# Reshaping a nanobody against a bacterial cupin

The starting design is a 122-residue nanobody whose CDR3 loop reaches in among the strands of its target, an (S)-ureidoglycine aminohydrolase cupin domain-containing protein from Alphaproteobacteria.

Target sequence: MIAFPDIISSSIAAEDWEPFEVGEVHMLRDDGDGKLSAGFWRATPEQAQGSTKVPCHQNEIVYIIHGHLTVETSGGEIHELKAGSCASFLKGSVNTWTVNEPTLEFFVYS

Starting design: QVQLQESGGGLVQAGGSLRLSCAVSGSISSNTTLGWYRQAPGKQREFVASISSGGTPYYRDSVKGRFTISRDNAKNTVYLQMNSLKPEDTAVYYCNAREVYEGSLKSGIRYWGQGTQVTVSS

Co-folded model of the target and the binder:
């Protein structure tokens, strides 16, 4: 049986990135218990190829370490997220994401 | 509930080969990425390889050219062929399943197996 440590640490200098549907991820906490997962996600505009509709299947908080994302809500609100920006997404929302430049974020699902 | 069961681990001399298998059971979507992670003693778990439902593989740099991931969708099974094994490949290898949701940039919940030991002696 896999054992999950009480404390786990990592950084943006980590070398083990795995591909996702867009870009790559380096997971920090990913125990599969449905309660908490977190990691780093990175993507370039070339990988994202324009804008993408993203349904939120879990509550999510993101922090932008560097780069630039545009997030448009289904109601037409535009949020520009750059280095230092945070955003919170409620489960069930559907938003359109655009990766404007090479972007790195830390995210938490809950 | 989704369950993953690894097999095929063991003891092998450096330069040798092993093939790991992981059978996935339970209710899981057809759009699932399967993969392998490993954890050596005293180290954190690290990504090794993954393969999309469409069969596109990805590998960490240190195993490219030596390891090959494949899947059999009819059997719901993922395989890791490990060639040219080195002592640094010694670890517990964990199977992972990640459901992919339509339109998602990032995945949701992942499922983990119990692990299979791979030991490469010099």
């Amino acid at each position: 049986m896999i054992a999950f440590p009480d404390i786990i640490s990592s950084s943006i200098a980590a070398e083990d990135w795995e591909p996702f549907e867009v870009g790559e991820v380096h997971m920090l906490r990913d125990d599969g218990d449905g309660k908490l997962s977190a990691g780093f996600w990175r993507a370039t505009p070339e990988q994202a190829q324009g804008s993408t509709k993203v349904p939120c299947h879990q509550n999510e908080i993101v922090y932008i370490i560097h780069g630039h994302l545009t997030v448009e809500t289904s109601g037409g609100e535009i949020h520009e997220l750059k280095a230092g920006s945070c955003a919170s997404f409620l489960k069930g929302s559907v938003n359109t994401w655009t990766v404007n430049e090479p972007t790195l974020e830390f995210f938490v699902y809950s | 509930q989704v369950q993953l069961q690894e097999s095929g681990g063991g003891l092998v001399q450096a330069g040798g080969s092993l093939r790991l298998s992981c059978a996935v059971s339970g209710s899981i979507s057809s759009n699932t990425t399967l993969g392998w992670y490993r954890q050596a003693p005293g180290k954190q778990r690290e990504f090794v390889a993954s393969i999309s439902s469409g069969g596109t593989p990805y590998y960490r740099d240190s195993v490219k050219g030596r390891f090959t991931i494949s899947r059999d969708n009819a059997k719901n099974t993922v395989y890791l062929q490990m060639n040219s094994l080195k002592p640094e490949d010694t670890a517990v290898y964990y199977c992972n399943a990640r459901e992919v949701y339509e339109g998602s940039l990032k995945s949701g919940i992942r499922y983990w197996g119990q692990g299979t030991q791979v030991t490469v002696s010099s």

Numbering runs sequentially along each chain, without an antibody scheme. Binder L105 sits in a largely hydrophobic pocket, while binder K106 and R110 pair with acidic target residues. The framework rests against the target's N-terminal stretch. All structures and binding effects here come from computation, not from experiment.

Each variant is built on the current lead, the best design so far, and compared with it. Swaps are always in the binder.

## 1. E102D

Problem: Binder E102 only grazes target P55. How would you rate E102D as a change to binding?

Solution: Neutral, the prediction suggests, so the lead stays. D102 also just brushes target P55, and side-chain length probably matters little for so faint a contact.

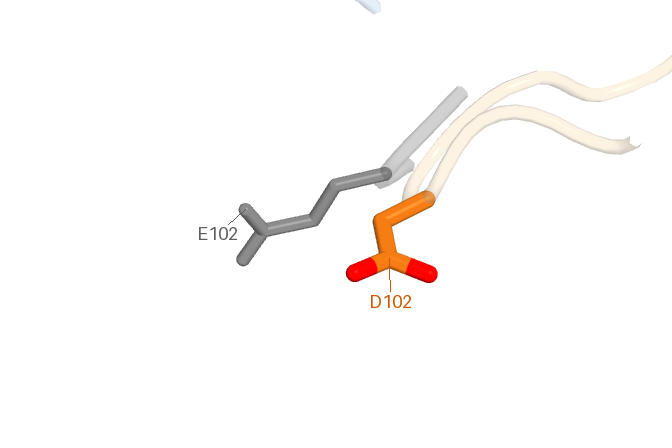
E102D, with the old side chain gray and the new one orange; target residues, blue in close-ups, are too distant to appear here. Each close-up shows one of several predicted models, with close polar atoms joined by dashes; the text goes by what most predictions agree on, which may be fewer bonds.

## 2. S52N and S107D

Problem: Binder S52, in CDR2, has no lasting target contact, and S107 rests on target F20. What is the impact of S52N with S107D?

Solution: Strongly positive, by prediction, and both swaps enter the lead. N52 still has no steady partner, but D107 hydrogen-bonds to target Q58 and lies against target Y109. New hydrogen bonds also join the binder's E102 backbone to target H57 and binder K106 to target Y109. Aspartate may organize the loop, though the two swaps are not tested separately.

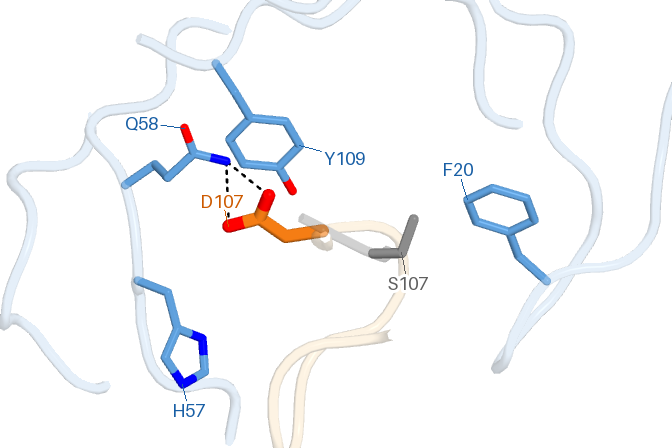
S107D beside target F20, H57, Q58 and Y109.

## 3. Y101I, G103M and S104K

Problem: Binder Y101 contacts target H57 and Q58, while G103 and S104 skim the surface around target V54. How does a variant with Y101I, G103M and S104K bind compared with the current lead?

Solution: It is predicted to bind more weakly. I101 keeps only target H57. M103 enters the pocket used by binder L105, and K104 pairs with target E60 and E105, the partners of binder K106. The loop appears to shift, costing L105 some packing and E102 its backbone hydrogen bond.

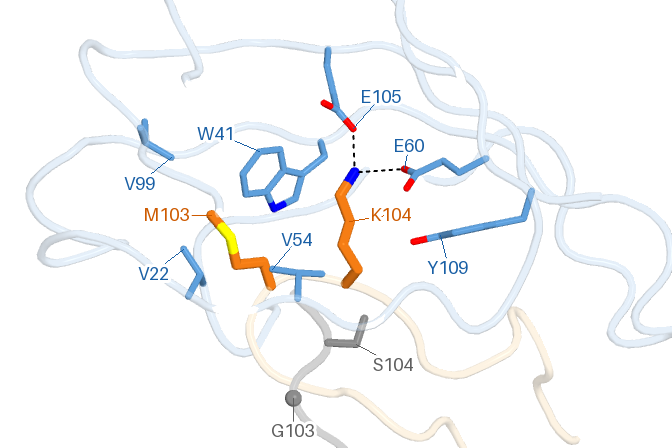
S104K and G103M near target V22, W41, E60 and E105, with the old binder laid onto the new pose.

## 4. Y101W and D107T

Problem: Binder Y101 lies against target H57 and Q58, and binder D107 hydrogen-bonds to that glutamine. How would you rate Y101W with D107T?

Solution: Harmful, according to the prediction. W101 keeps both partners, but T107 loses target Q58, and binder K106 loses its hydrogen bond to target Y109. The thinner polar network is a plausible cause.

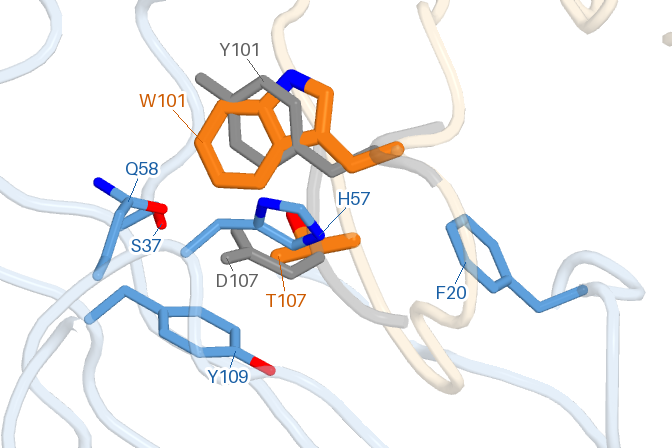
D107T and Y101W with target F20, H57, Q58 and Y109.

## 5. V100W and G103S

Problem: Binder V100 grazes target E21, and G103 skims target K53, V54 and P55. What impact do V100W and G103S have?

Solution: The computed impact is negative. W100 reaches target F20, S103 remains peripheral, and binder R98 gains a salt bridge to target D30. However, packing on target Q58 and the hydrogen bond to target H57 disappear, suggesting that added bulk unsettles the loop.

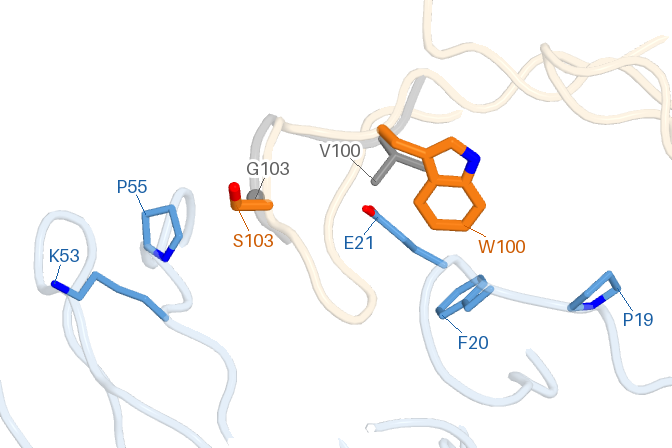
G103S and V100W near target F20, E21, K53 and P55.

## 6. D107S and I109H

Problem: Binder D107 engages target Q58 and Y109, while binder I109 hardly reaches target G32. How does the variant with D107S and I109H compare with the current lead?

Solution: Weaker binding is expected. H109 adds no firm contact. S107 still hydrogen-bonds to target Q58, but binder Y101 leaves that residue and binder K106 loses its hydrogen bond to target Y109. This fits aspartate supporting its neighbors better than serine does.

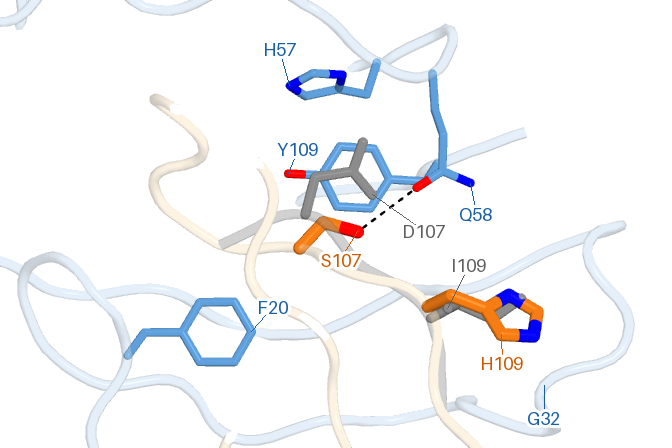
D107S and I109H with target G32, H57, Q58 and Y109.

## 7. R98Y

Problem: Binder R98, at the base of CDR3, leans on target F20. How would you rate R98Y?

Solution: Beneficial, the prediction says, and Y98 joins the lead. It still meets target F20, while binder F47 gains packing on target D16 and binder I109 on target G32. An aromatic ring probably suits the phenylalanine better than a flexible, charged chain does.

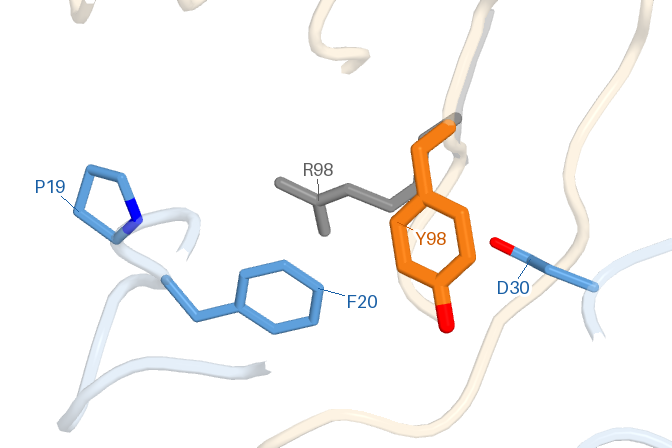
R98Y beside target P19, F20 and D30.

## 8. D107W

Problem: Binder D107 hydrogen-bonds to target Q58 and touches target Y109. How would you describe the impact of D107W?

Solution: Strongly negative, as modelled. W107 spreads over target H57, Q58 and Y109 but forfeits the hydrogen bond, and some framework packing on target D16 and E18 goes too. A large ring seems a poor substitute for a compact polar group here.

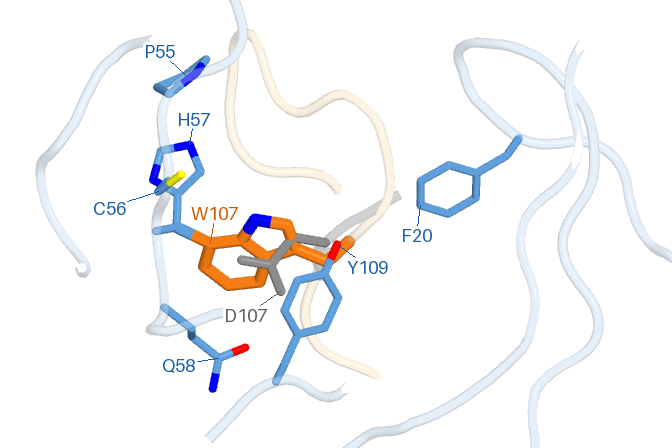
D107W among target F20, H57, Q58 and Y109.

## 9. Y58L

Problem: In CDR2, binder Y58 hydrogen-bonds to the backbone of target W17 and covers target E18 and P19. How does the Y58L variant bind relative to the current lead?

Solution: Its predicted binding is weaker. Leucine touches all three residues but cannot supply the hydrogen bond, which likely explains the loss. Binder D61 also comes near target E15, a possible repulsion.

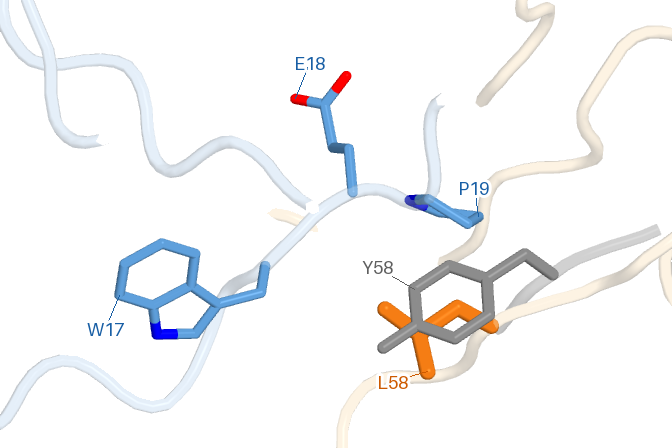
Y58L against target W17, E18 and P19.

## 10. Y101S, D107E and G108K

Problem: Binder Y101 and D107 both engage target Q58, which binder G108 only brushes. How would you rate Y101S, D107E and G108K together?

Solution: Very harmful, by prediction. E107 hydrogen-bonds to the backbone of target H57 and Q58, and K108 reaches target F20 and M27, but S101 loses target Q58. The missing ring, the longer acid or the loss of glycine's flexibility could each outweigh the new contacts.

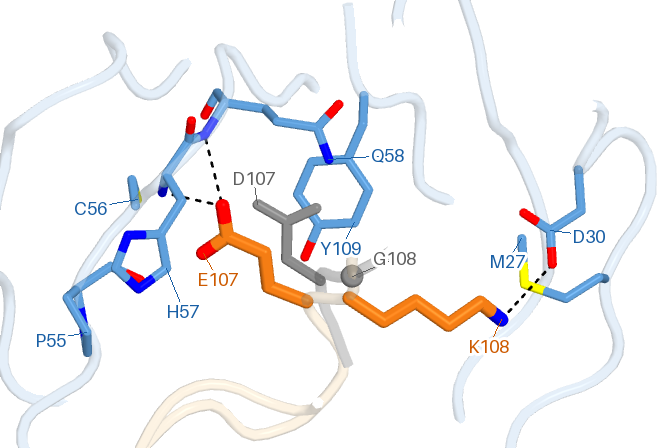
D107E and G108K near target M27, H57, Q58 and Y109.

## 11. S104N

Problem: Binder S104 lightly touches target V54, P55 and H57. What is the impact of S104N?

Solution: The predicted impact is strongly negative. N104 hydrogen-bonds to target H57 and the backbone of target P55, but binder E102 loses its backbone bond to that histidine, and binder I109 slips from target G32. The new bonds may come at the expense of a better loop shape.

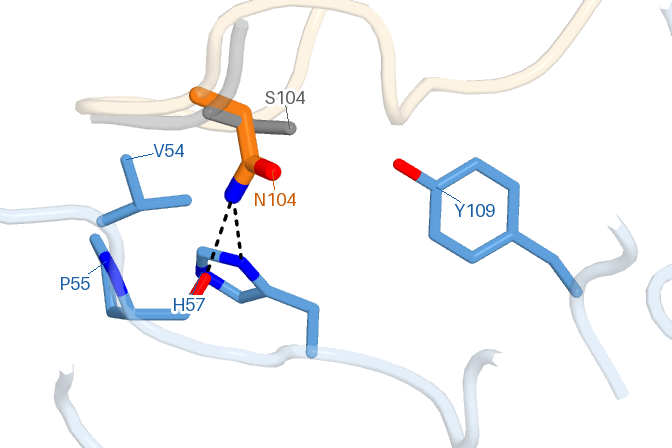
S104N beside target V54, P55, H57 and Y109.

## 12. E102L and R110G

Problem: Binder E102 holds target H57 through its own backbone, and R110 forms salt bridges with target E18 and D30. How does the variant with E102L and R110G bind compared with the current lead?

Solution: It is expected to bind far more weakly. L102 preserves the backbone bond, whereas G110 offers only a backbone hydrogen bond to target D30. Losing both salt bridges is the likelier cause.

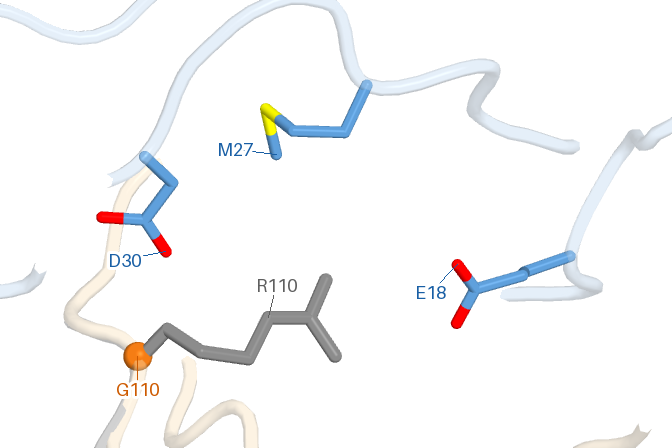
R110G with target E18, M27 and D30.

## 13. Y98L and S104V

Problem: Binder Y98 rests on target F20, and S104 grazes target V54, P55 and H57. How would you rate Y98L with S104V?

Solution: Very harmful, as computed. L98 keeps target F20 and V104 presses on target H57, but binder Y37, Y101 and E102 each lose an interaction. Both the missing aromatic ring and a branched residue crowding the loop could contribute.

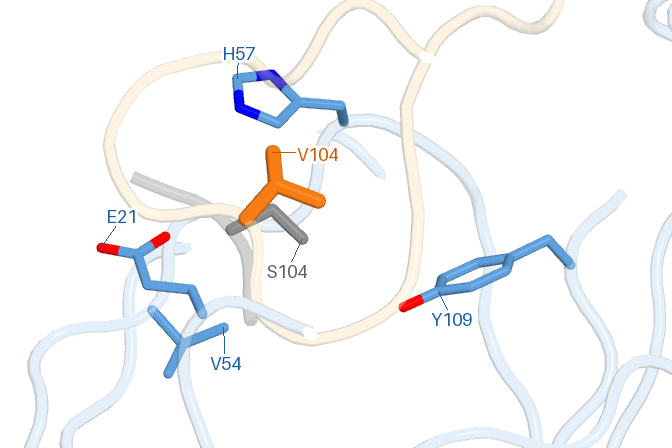
S104V near target E21, V54, H57 and Y109.

## 14. L105Y and K106D

Problem: Binder L105 nestles among target V22, W41, T52 and V54. Binder K106 runs past aromatic side chains to pair with target E60 and E105. What impact do L105Y and K106D have?

Solution: A strongly negative one is predicted. Y105 loses target W41, while D106 gives up both salt bridges and puts a negative charge near target E60. Charge reversal probably dominates, although tyrosine's hydroxyl may also suit the pocket poorly.

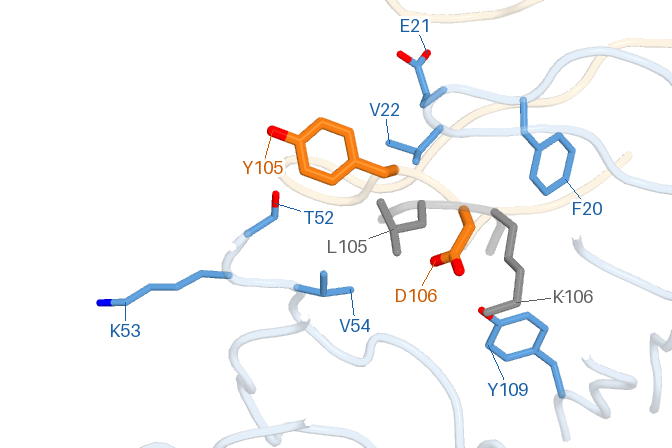
K106D and L105Y among target F20, V22, T52, V54 and Y109.

## 15. G108D and R110F

Problem: Binder G108 skims target Q58, and R110 bridges target E18 and D30. How does the variant with G108D and R110F compare with the current lead?

Solution: It is predicted to bind far more weakly. Its placement on the target is too uncertain for contacts to explain why. Removing a positive charge and adding a negative one near an acidic surface is a possible reason.

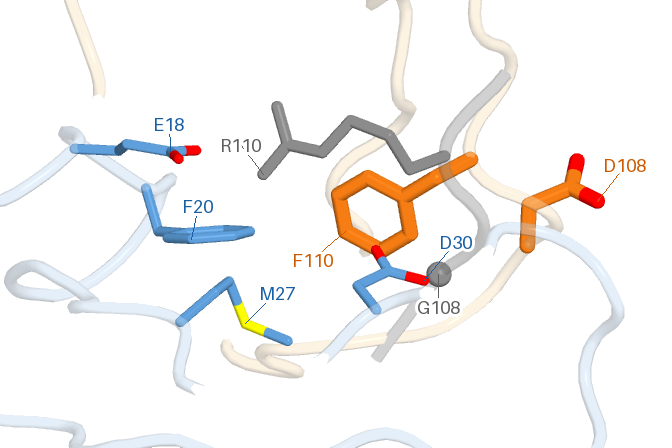
R110F and G108D with target E18, F20, M27 and D30.

## 16. S104V and K106M

Problem: Binder S104 brushes target P55, while K106 pairs with target E60 and E105 and hydrogen-bonds to target Y109. How would you rate S104V with K106M?

Solution: Very harmful, the prediction indicates. V104 settles on target P55. M106 fits against target F20, V25, W41 and F107 but makes none of lysine's polar interactions. Hydrophobic packing alone seems insufficient, though S104V may share the blame.

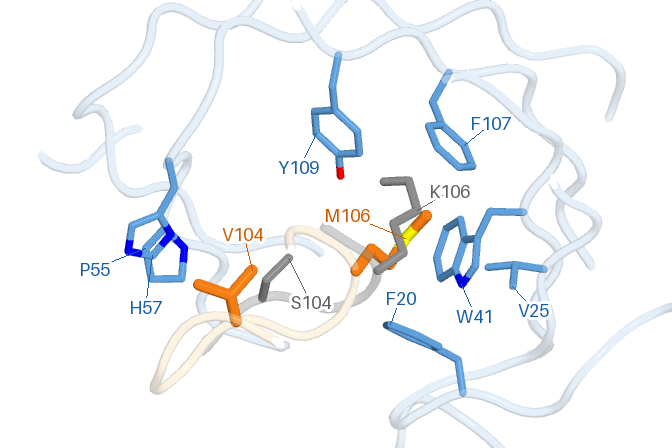
K106M and S104V near target F20, V25, W41, P55 and F107.

## 17. T33V, Y58R and L105F

Problem: Binder T33, in CDR1, has no steady partner, Y58 lies along target W17 to P19, and L105 occupies the pocket beside target W41. What is the impact of T33V, Y58R and L105F?

Solution: Positive, by prediction, and all three enter the lead. V33 meets target F20. R58 trades tyrosine's hydrogen bond for a salt bridge to target E24, and F105 keeps the pocket contacts while reaching target W97. Binder N52 now hydrogen-bonds to the backbone of target F20. Each swap could plausibly help, but none is isolated.

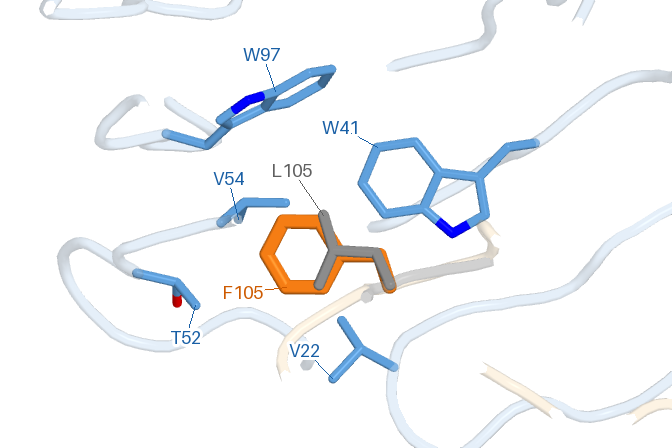
L105F among target V22, W41, T52, V54 and W97.

## 18. I51K and D107T

Problem: Binder I51, in CDR2, grazes target P19. Binder D107 now hydrogen-bonds to the backbone of target H57 and Q58 and to the latter's side chain. How does the variant with I51K and D107T bind relative to the current lead?

Solution: Far more weakly, as modelled. K51 finds no lasting contact, and T107 exchanges aspartate's bonds for one to target Y109. Binder V33, S50 and N52 lose packing, so both the CDR3 network and the neighboring loops may be disturbed.

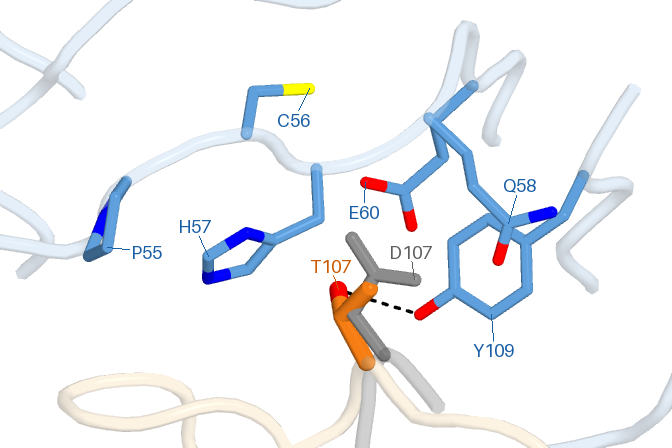
D107T beside target H57, Q58, E60 and Y109.

## What this target wants

The best design overall is variant 17, carrying T33V, S52N, Y58R, R98Y, L105F and S107D. It is predicted to bind far better than the start, with a confidently modelled interface.

Final design: QVQLQESGGGLVQAGGSLRLSCAVSGSISSNTVLGWYRQAPGKQREFVASINSGGTPRYRDSVKGRFTISRDNAKNTVYLQMNSLKPEDTAVYYCNAYEVYEGSFKDGIRYWGQGTQVTVSS

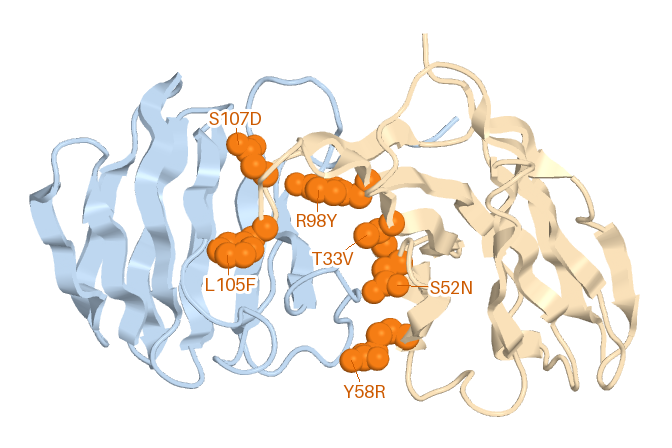
The final complex, with the target pale blue, the binder pale orange and side chains that differ from the start as orange spheres.

The predictions favor an interface centered on binder positions 105 to 107. Position 105 takes a hydrophobic side chain, phenylalanine in the best design, for the pocket lined by target W41 and W97. Lysine at 106 reaches target E60 and E105, and a compact aspartate at 107 bonds to target H57 and Q58. Binder R110 adds a second charged anchor at target E18 and D30.

Around this core, they favor tyrosine at binder position 98 against target F20, and a side chain at 58 capable of a hydrogen bond or salt bridge. Binder V33 and N52 also meet target F20, though their separate value is untested. The framework contributes binder Y37 and F47 at target E18, and binder R45 and W112 at target I2 and F4.

The predictions argue against removing either positive anchor, replacing binder Y101 or D107, or enlarging the small binder residues G103, S104 and G108, although much of that evidence comes from combined swaps. A new contact is best judged by what it costs the rest of the loop.